# Designing a minibinder against a DUF6894 protein

The target is a DUF6894 domain-containing protein from Alphaproteobacteria.

Target sequence: MGRFYFHLKSAGVVIPDEEGQDLPSLSVAQCEALSSARELLANAIKAGRSELPESFVIADEEGRVLDTIQLATVRPKSLNK

Starting binder: SEVDGLEMEVNIVEAGGPPQTLLLYKILLRETRHMLKQLEEMMEEEGSEEIEEEIETAKELIERLKKMIENH

The predicted pose of the binder on its target:
Amino acid sequence: MGRFYFHLKSAGVVIPDEEGQDLPSLSVAQCEALSSARELLANAIKAGRSELPESFVIADEEGRVLDTIQLATVRPKSLNK
Amino acid sequence: SEVDGLEMEVNIVEAGGPPQTLLLYKILLRETRHMLKQLEEMMEEEGSEEIEEEIETAKELIERLKKMIENH
Repeated sequence: MGRFYFHLKSAGVVIPDEEGQDLPSLSVAQCEALSSARELLANAIKAGRSELPESFVIADEEGRVLDTIQLATVRPKSLNK
Repeated sequence: SEVDGLEMEVNIVEAGGPPQTLLLYKILLRETRHMLKQLEEMMEEEGSEEIEEEIETAKELIERLKKMIENH
């Protein structure tokens, strides 16, 4: 169990996660970030959003970066028509 | 406008039911709060009726997202 922070990086701007979320492990935090990135991207396409975060940064309470998930590498599994 | 895009995404998320993770709602909430701050700064520099309307929309989105988080 640990507290993980999910910062958003967008066009040179960082939108910090000041609250954090208690999760069982880094592996769970990575899965949740990836799942949320996929949903955000899919819904943003439907919504016609032109401005999206470039990446999610997972950090710990000490501010150490544990992982970075680039939205450009997150693709829907299905090839929708 | 950027507010219109966020509004539409919130509409889609709201209609689709709760996501598998709470994180999605929190991401949208932080994005919307960031936009509101930018709009408020624009209003201070040179306000307009359009900026005022966008501010009200952003505030409504924040309240909708808070409710979705509370209900998750």

All structures and outcomes here come from computation, and none has been measured in the laboratory.

## Design 1

What does L23→W do in the binder's second helix?

Prediction: The design ranks far worse. Leucine sits against the target's F6, E32 and S36. Tryptophan reaches target F56 and hydrogen-bonds to S36 but leaves E32, while binder T21, I27 and L28 each lose packing. The large ring probably displaces its neighbours.

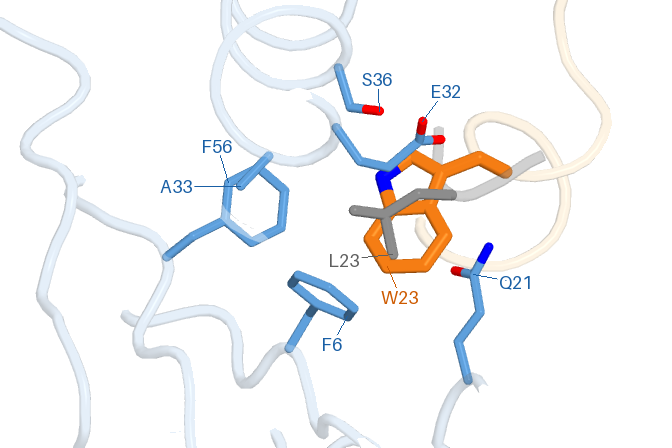
L23→W near target F6, S36 and F56, with the old side chain gray, the new one orange and target residues blue. In every panel, a dashed line is a polar contact in that particular model; only those that persist from model to model count as bonds in the text.

## Design 2

How does the subtler L23→I fare?

Prediction: The modelled interface deteriorates sharply. Isoleucine meets the same target residues as leucine, but binder T21 loses its hydrogen bond to target S36, and binder L28 and E31 part from target L40 and P53. Branching nearer the backbone may shift how the helix sits.

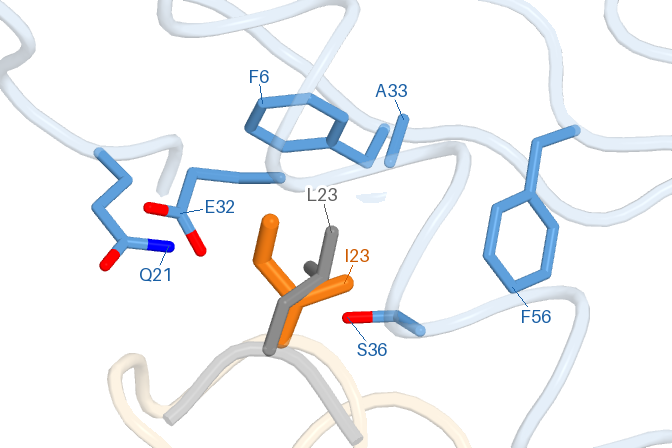
L23→I beside target F6, E32 and S36.

## Design 3

What follows from Q20→S, in the loop before the binder's second helix?

Prediction: This change is expected to enhance affinity, and it enters the parent sequence. Glutamine only grazes the target's S35 and E39, whereas serine hydrogen-bonds to E39. The shorter side chain seems to place its hydroxyl well for the carboxylate.

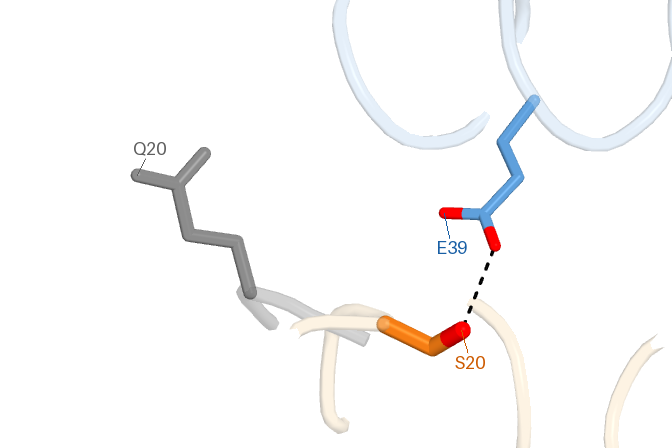
Q20→S beside target E39, with the old binder overlaid on the new pose.

## Design 4

How does the second helix respond to L23→F + L24→F?

Prediction: By the model, this design is much less likely to bind. Both rings keep the leucines' partners, and binder F24 adds target N43. However, binder I12 and I27 lose touch with target N43 and L8, and binder T21 loses its hydrogen bond to target S36. Crowding is a plausible cause.

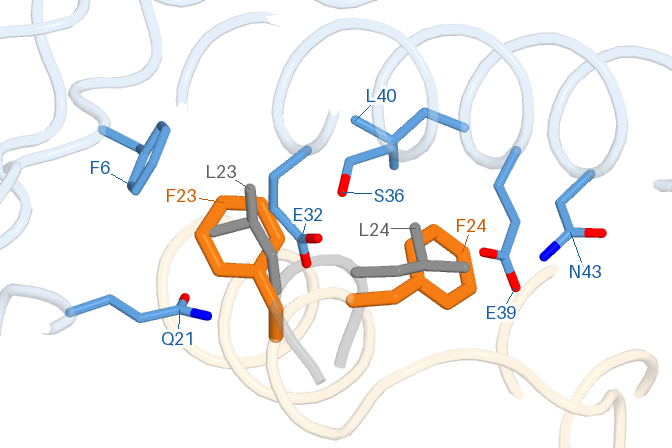
L23→F + L24→F among target F6, E32, S36, E39, L40 and N43.

## Design 5

What does L24→F do alone?

Prediction: It is predicted to weaken binding greatly. Like leucine, phenylalanine lies against target E39 and L40, and it also engages S36. Yet binder I12 separates from target N43, and binder R30 loses its hydrogen bond to the backbone of target P16. A ring here appears sufficient to disturb the fit.

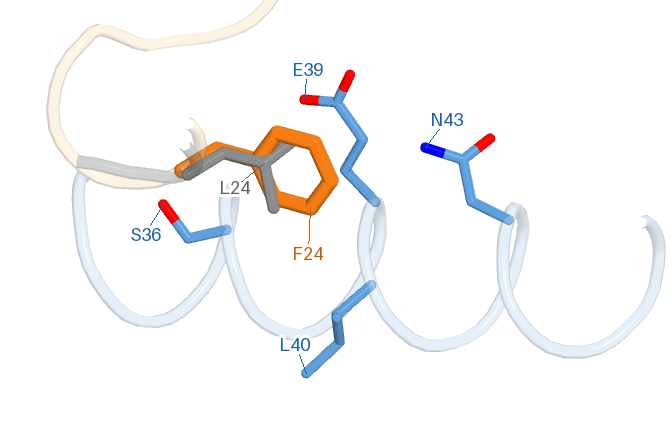
L24→F facing target S36, E39, L40 and N43.

## Design 6

What happens with L6→F + N11→D in the binder's first helix?

Prediction: The pair ranks far worse. In the parent sequence, L6 rests on target R49 and N11 has no lasting partner. The model cannot place the altered binder reliably, so contacts offer no explanation and neither change can be singled out.

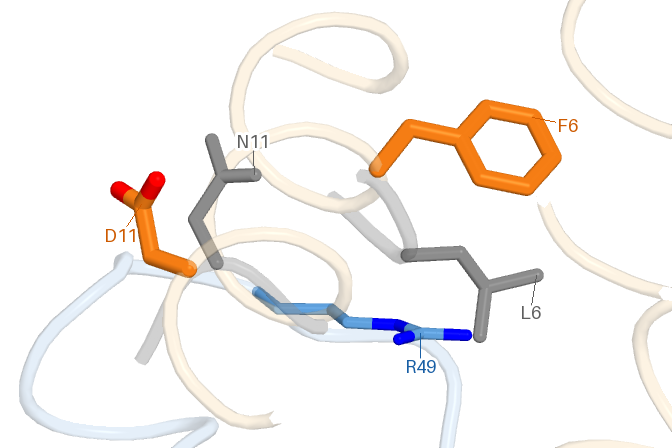
L6→F + N11→D with target R49.

## Design 7

What comes of E2→P + R30→M, in the first and second helices?

Prediction: The modelled interface improves, and both changes are carried forward. Proline still touches target E51 but removes a negative charge beside it. Methionine gives up arginine's hydrogen bonds to the target backbone at F6 and P16, stays against D17, and adds hydrophobic L8 and I15. Reduced repulsion, nonpolar packing or both could account for the gain.

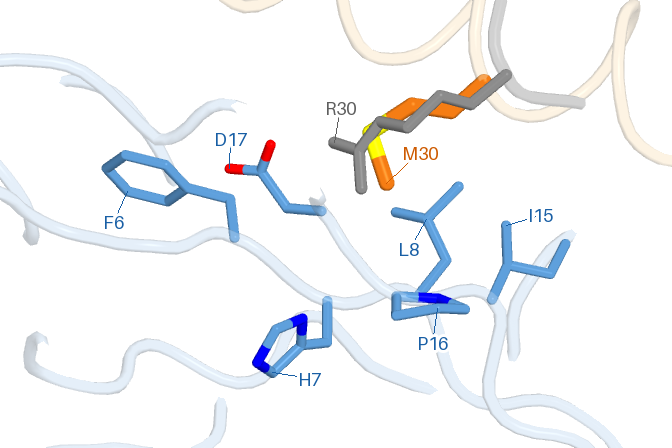
R30→M near target F6, L8, I15, P16 and D17.

## Design 8

How does L6→F + L22→W compare with the parent sequence?

Prediction: It ranks worse. Phenylalanine keeps the contact with target R49, and tryptophan, early in the second helix, leans on target Q21, which leucine only brushes. Binder K26 gains a salt bridge to target D17, but binder P2 and E9 lose packing against target E51 and R49. These first-helix losses may outweigh the gains.

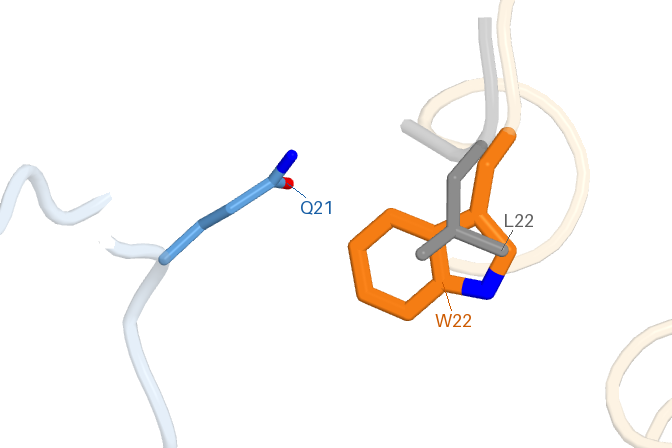
L22→W beside target Q21.

## Design 9

What is the effect of L24→Y + E31→D in the second helix?

Prediction: The changes are expected to reduce affinity substantially. Both residues keep their partners, and tyrosine adds a hydrogen bond to target N43. Meanwhile, binder P2, L6 and E9 lose contact with target E51, R49 and N43, respectively. The bulkier ring or shorter acid may pull the first helix out of position.

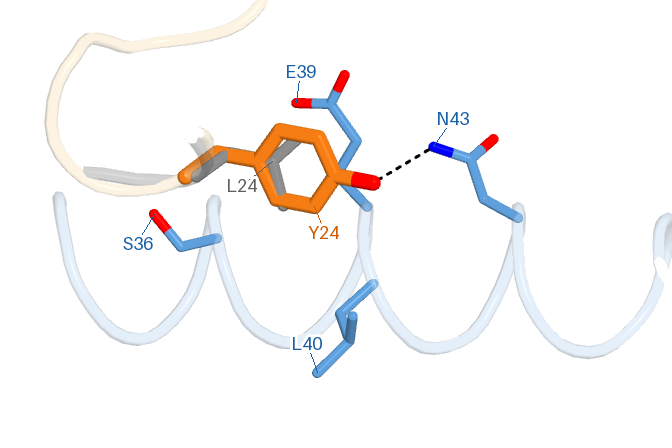
L24→Y facing target S36, E39, L40 and N43.

## Design 10

What does I12→L do in the first helix?

Prediction: The ranking is essentially unchanged, and the parent sequence keeps I12. Either side chain lies against target N43, K46 and A47, suggesting that this patch accepts both shapes.

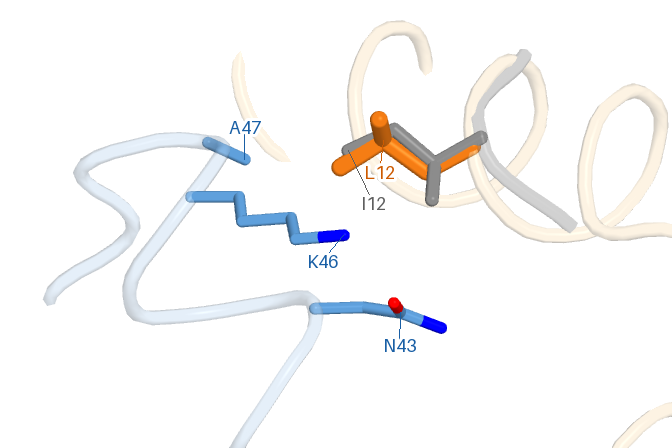
I12→L beside target N43, K46 and A47.

## Design 11

How does K26→R fare in the second helix?

Prediction: It is predicted to strengthen binding and joins the parent sequence. Lysine forms a salt bridge with target E19. Arginine pairs with target D17 instead and lies along G20 and Q21, hydrogen-bonding to Q21 and the G20 backbone. Binder S20 and L22 gain contacts too, although E9 and T21 lose some packing. The broad guanidinium group seems well suited to this polar stretch.

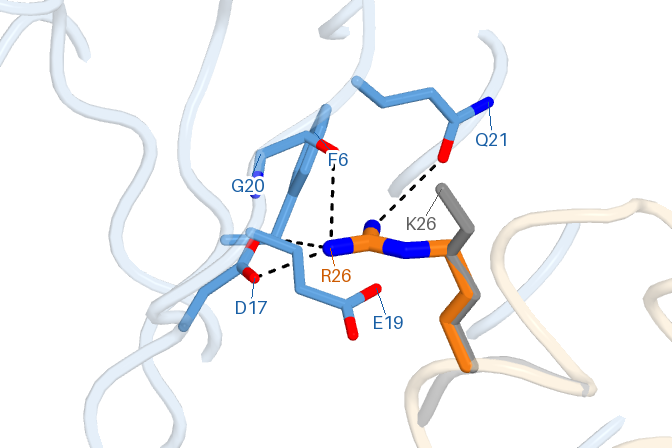
K26→R near target D17, E19, G20 and Q21.

## Design 12

What results from E9→M + I12→L in the first helix?

Prediction: The modelled interface deteriorates markedly. Methionine extends onto target L40 and A47 but cannot form glutamate's salt bridge with R49. Binder L12 misses target N43, and binder L28 loses target L40. The added nonpolar contact apparently fails to cover these losses.

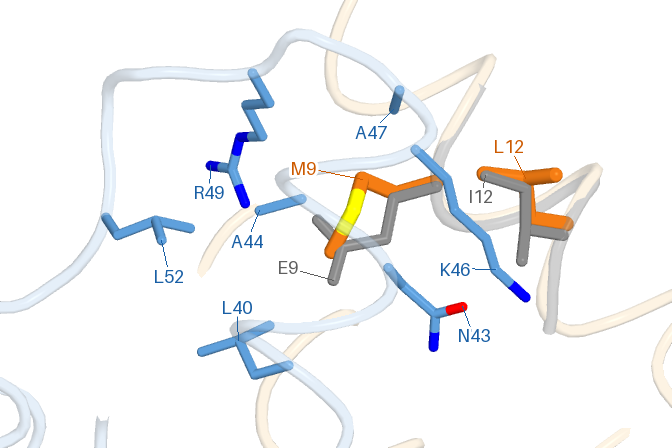
E9→M + I12→L among target L40, N43, K46, A47 and R49.

## Design 13

What does E9→M do by itself?

Prediction: The design is less likely to bind, by the model. Again the salt bridge to target R49 disappears and binder L28 leaves target L40, which suggests that glutamate's charge matters. The setback is smaller than with both changes, so I12→L, neutral earlier, may carry a cost beside methionine.

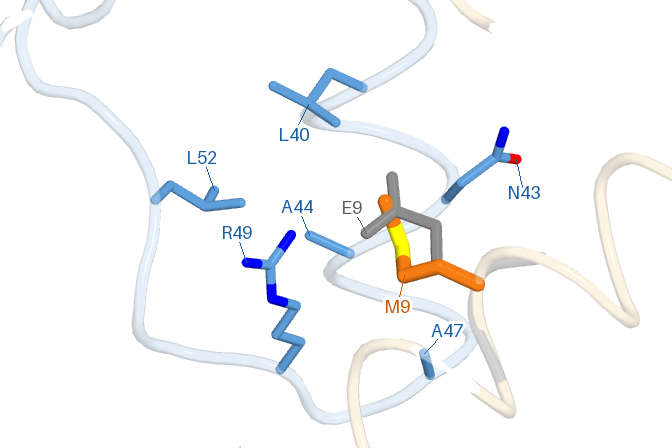
E9→M near target L40, N43, A44, A47 and R49.

## Design 14

What about M43→Q, late in the binder's second helix?

Prediction: This design ranks about level with the parent sequence and is not adopted. Neither side chain consistently reaches the target. Binder R26 gains a salt bridge to target E19, without evident benefit.

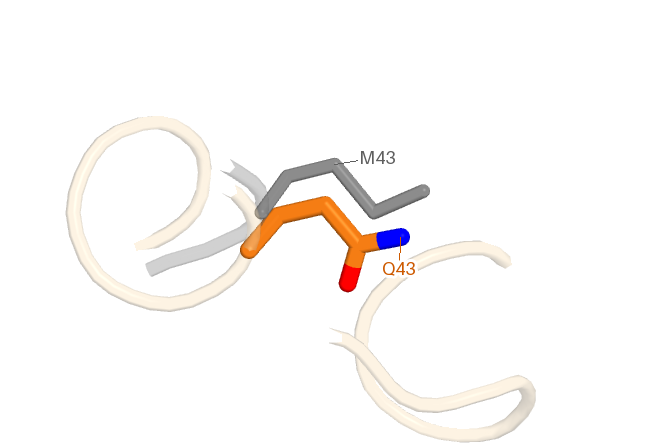
M43→Q, with no target residue near enough to draw.

## Design 15

How does R26→K + H34→M affect the second helix?

Prediction: Binding is predicted to weaken greatly. Lysine returns to target E19, giving up arginine's network with D17, G20 and Q21, and binder L22 and L24 lose interactions as well. Methionine touches target I15, as histidine does. Design 11 suggests that losing arginine contributes, but methionine's share is unknown.

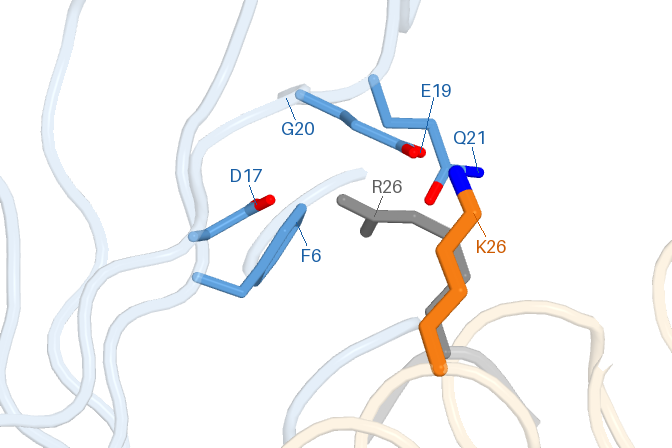
R26→K near target D17, E19, G20 and Q21.

## Design 16

What does E70→A do in the binder's third helix?

Prediction: Expected affinity stays about the same, and the parent sequence keeps E70. Neither residue holds a contact with the target, which probably explains the indifference.

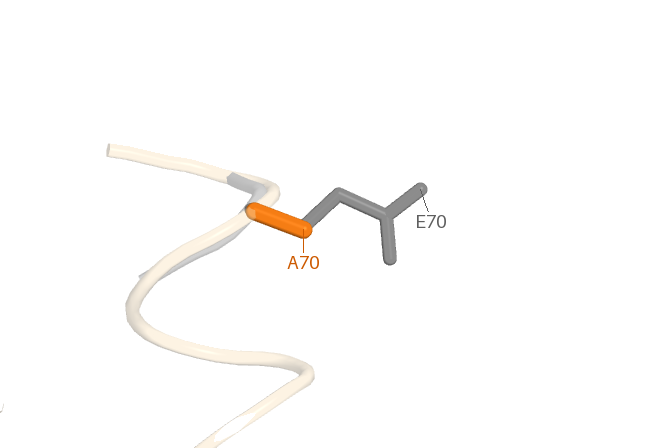
E70→A, with no target residue within drawing distance.

## What does this target want from a binder?

The best design comes from Design 11. It carries E2→P + Q20→S + K26→R + R30→M and ranks far better than the start, with a confidently modelled interface.

Final binder: SPVDGLEMEVNIVEAGGPPSTLLLYRILLMETRHMLKQLEEMMEEEGSEEIEEEIETAKELIERLKKMIENH

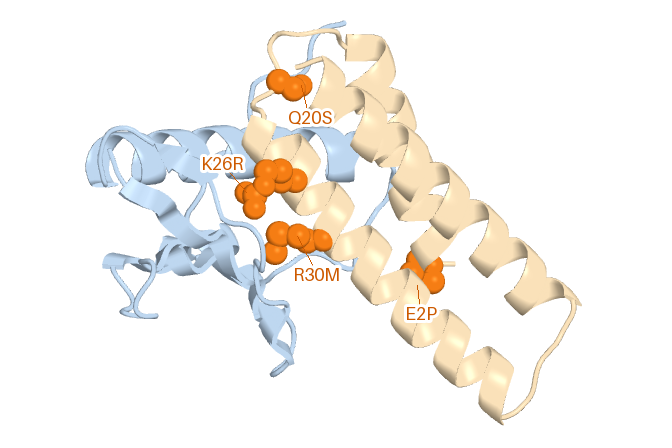
The final complex, with the target pale blue, the binder pale orange and side chains that differ from the start as orange spheres.

The predictions favor an aliphatic face on the binder's second helix. L23 and L24 meet the target around F6, S36 and L40, supported by binder I27 and L28, which remain untested. Binder M30 extends that face to target L8 and I15, and is favored together with an uncharged P2 beside target E51.

Around this face, they favor well-placed polar groups: binder S20 to hydrogen-bond with target E39, binder R26 to engage target D17, G20 and Q21, and binder E9 to pair with target R49, as E31 also does. Binder position 12 accepts isoleucine or leucine when E9 is present.

They argue against aromatic rings at binder positions 23 and 24, isoleucine at 23, and trading the charge at 9 for methionine. In these models, a larger side chain often gains a local contact while costing others elsewhere.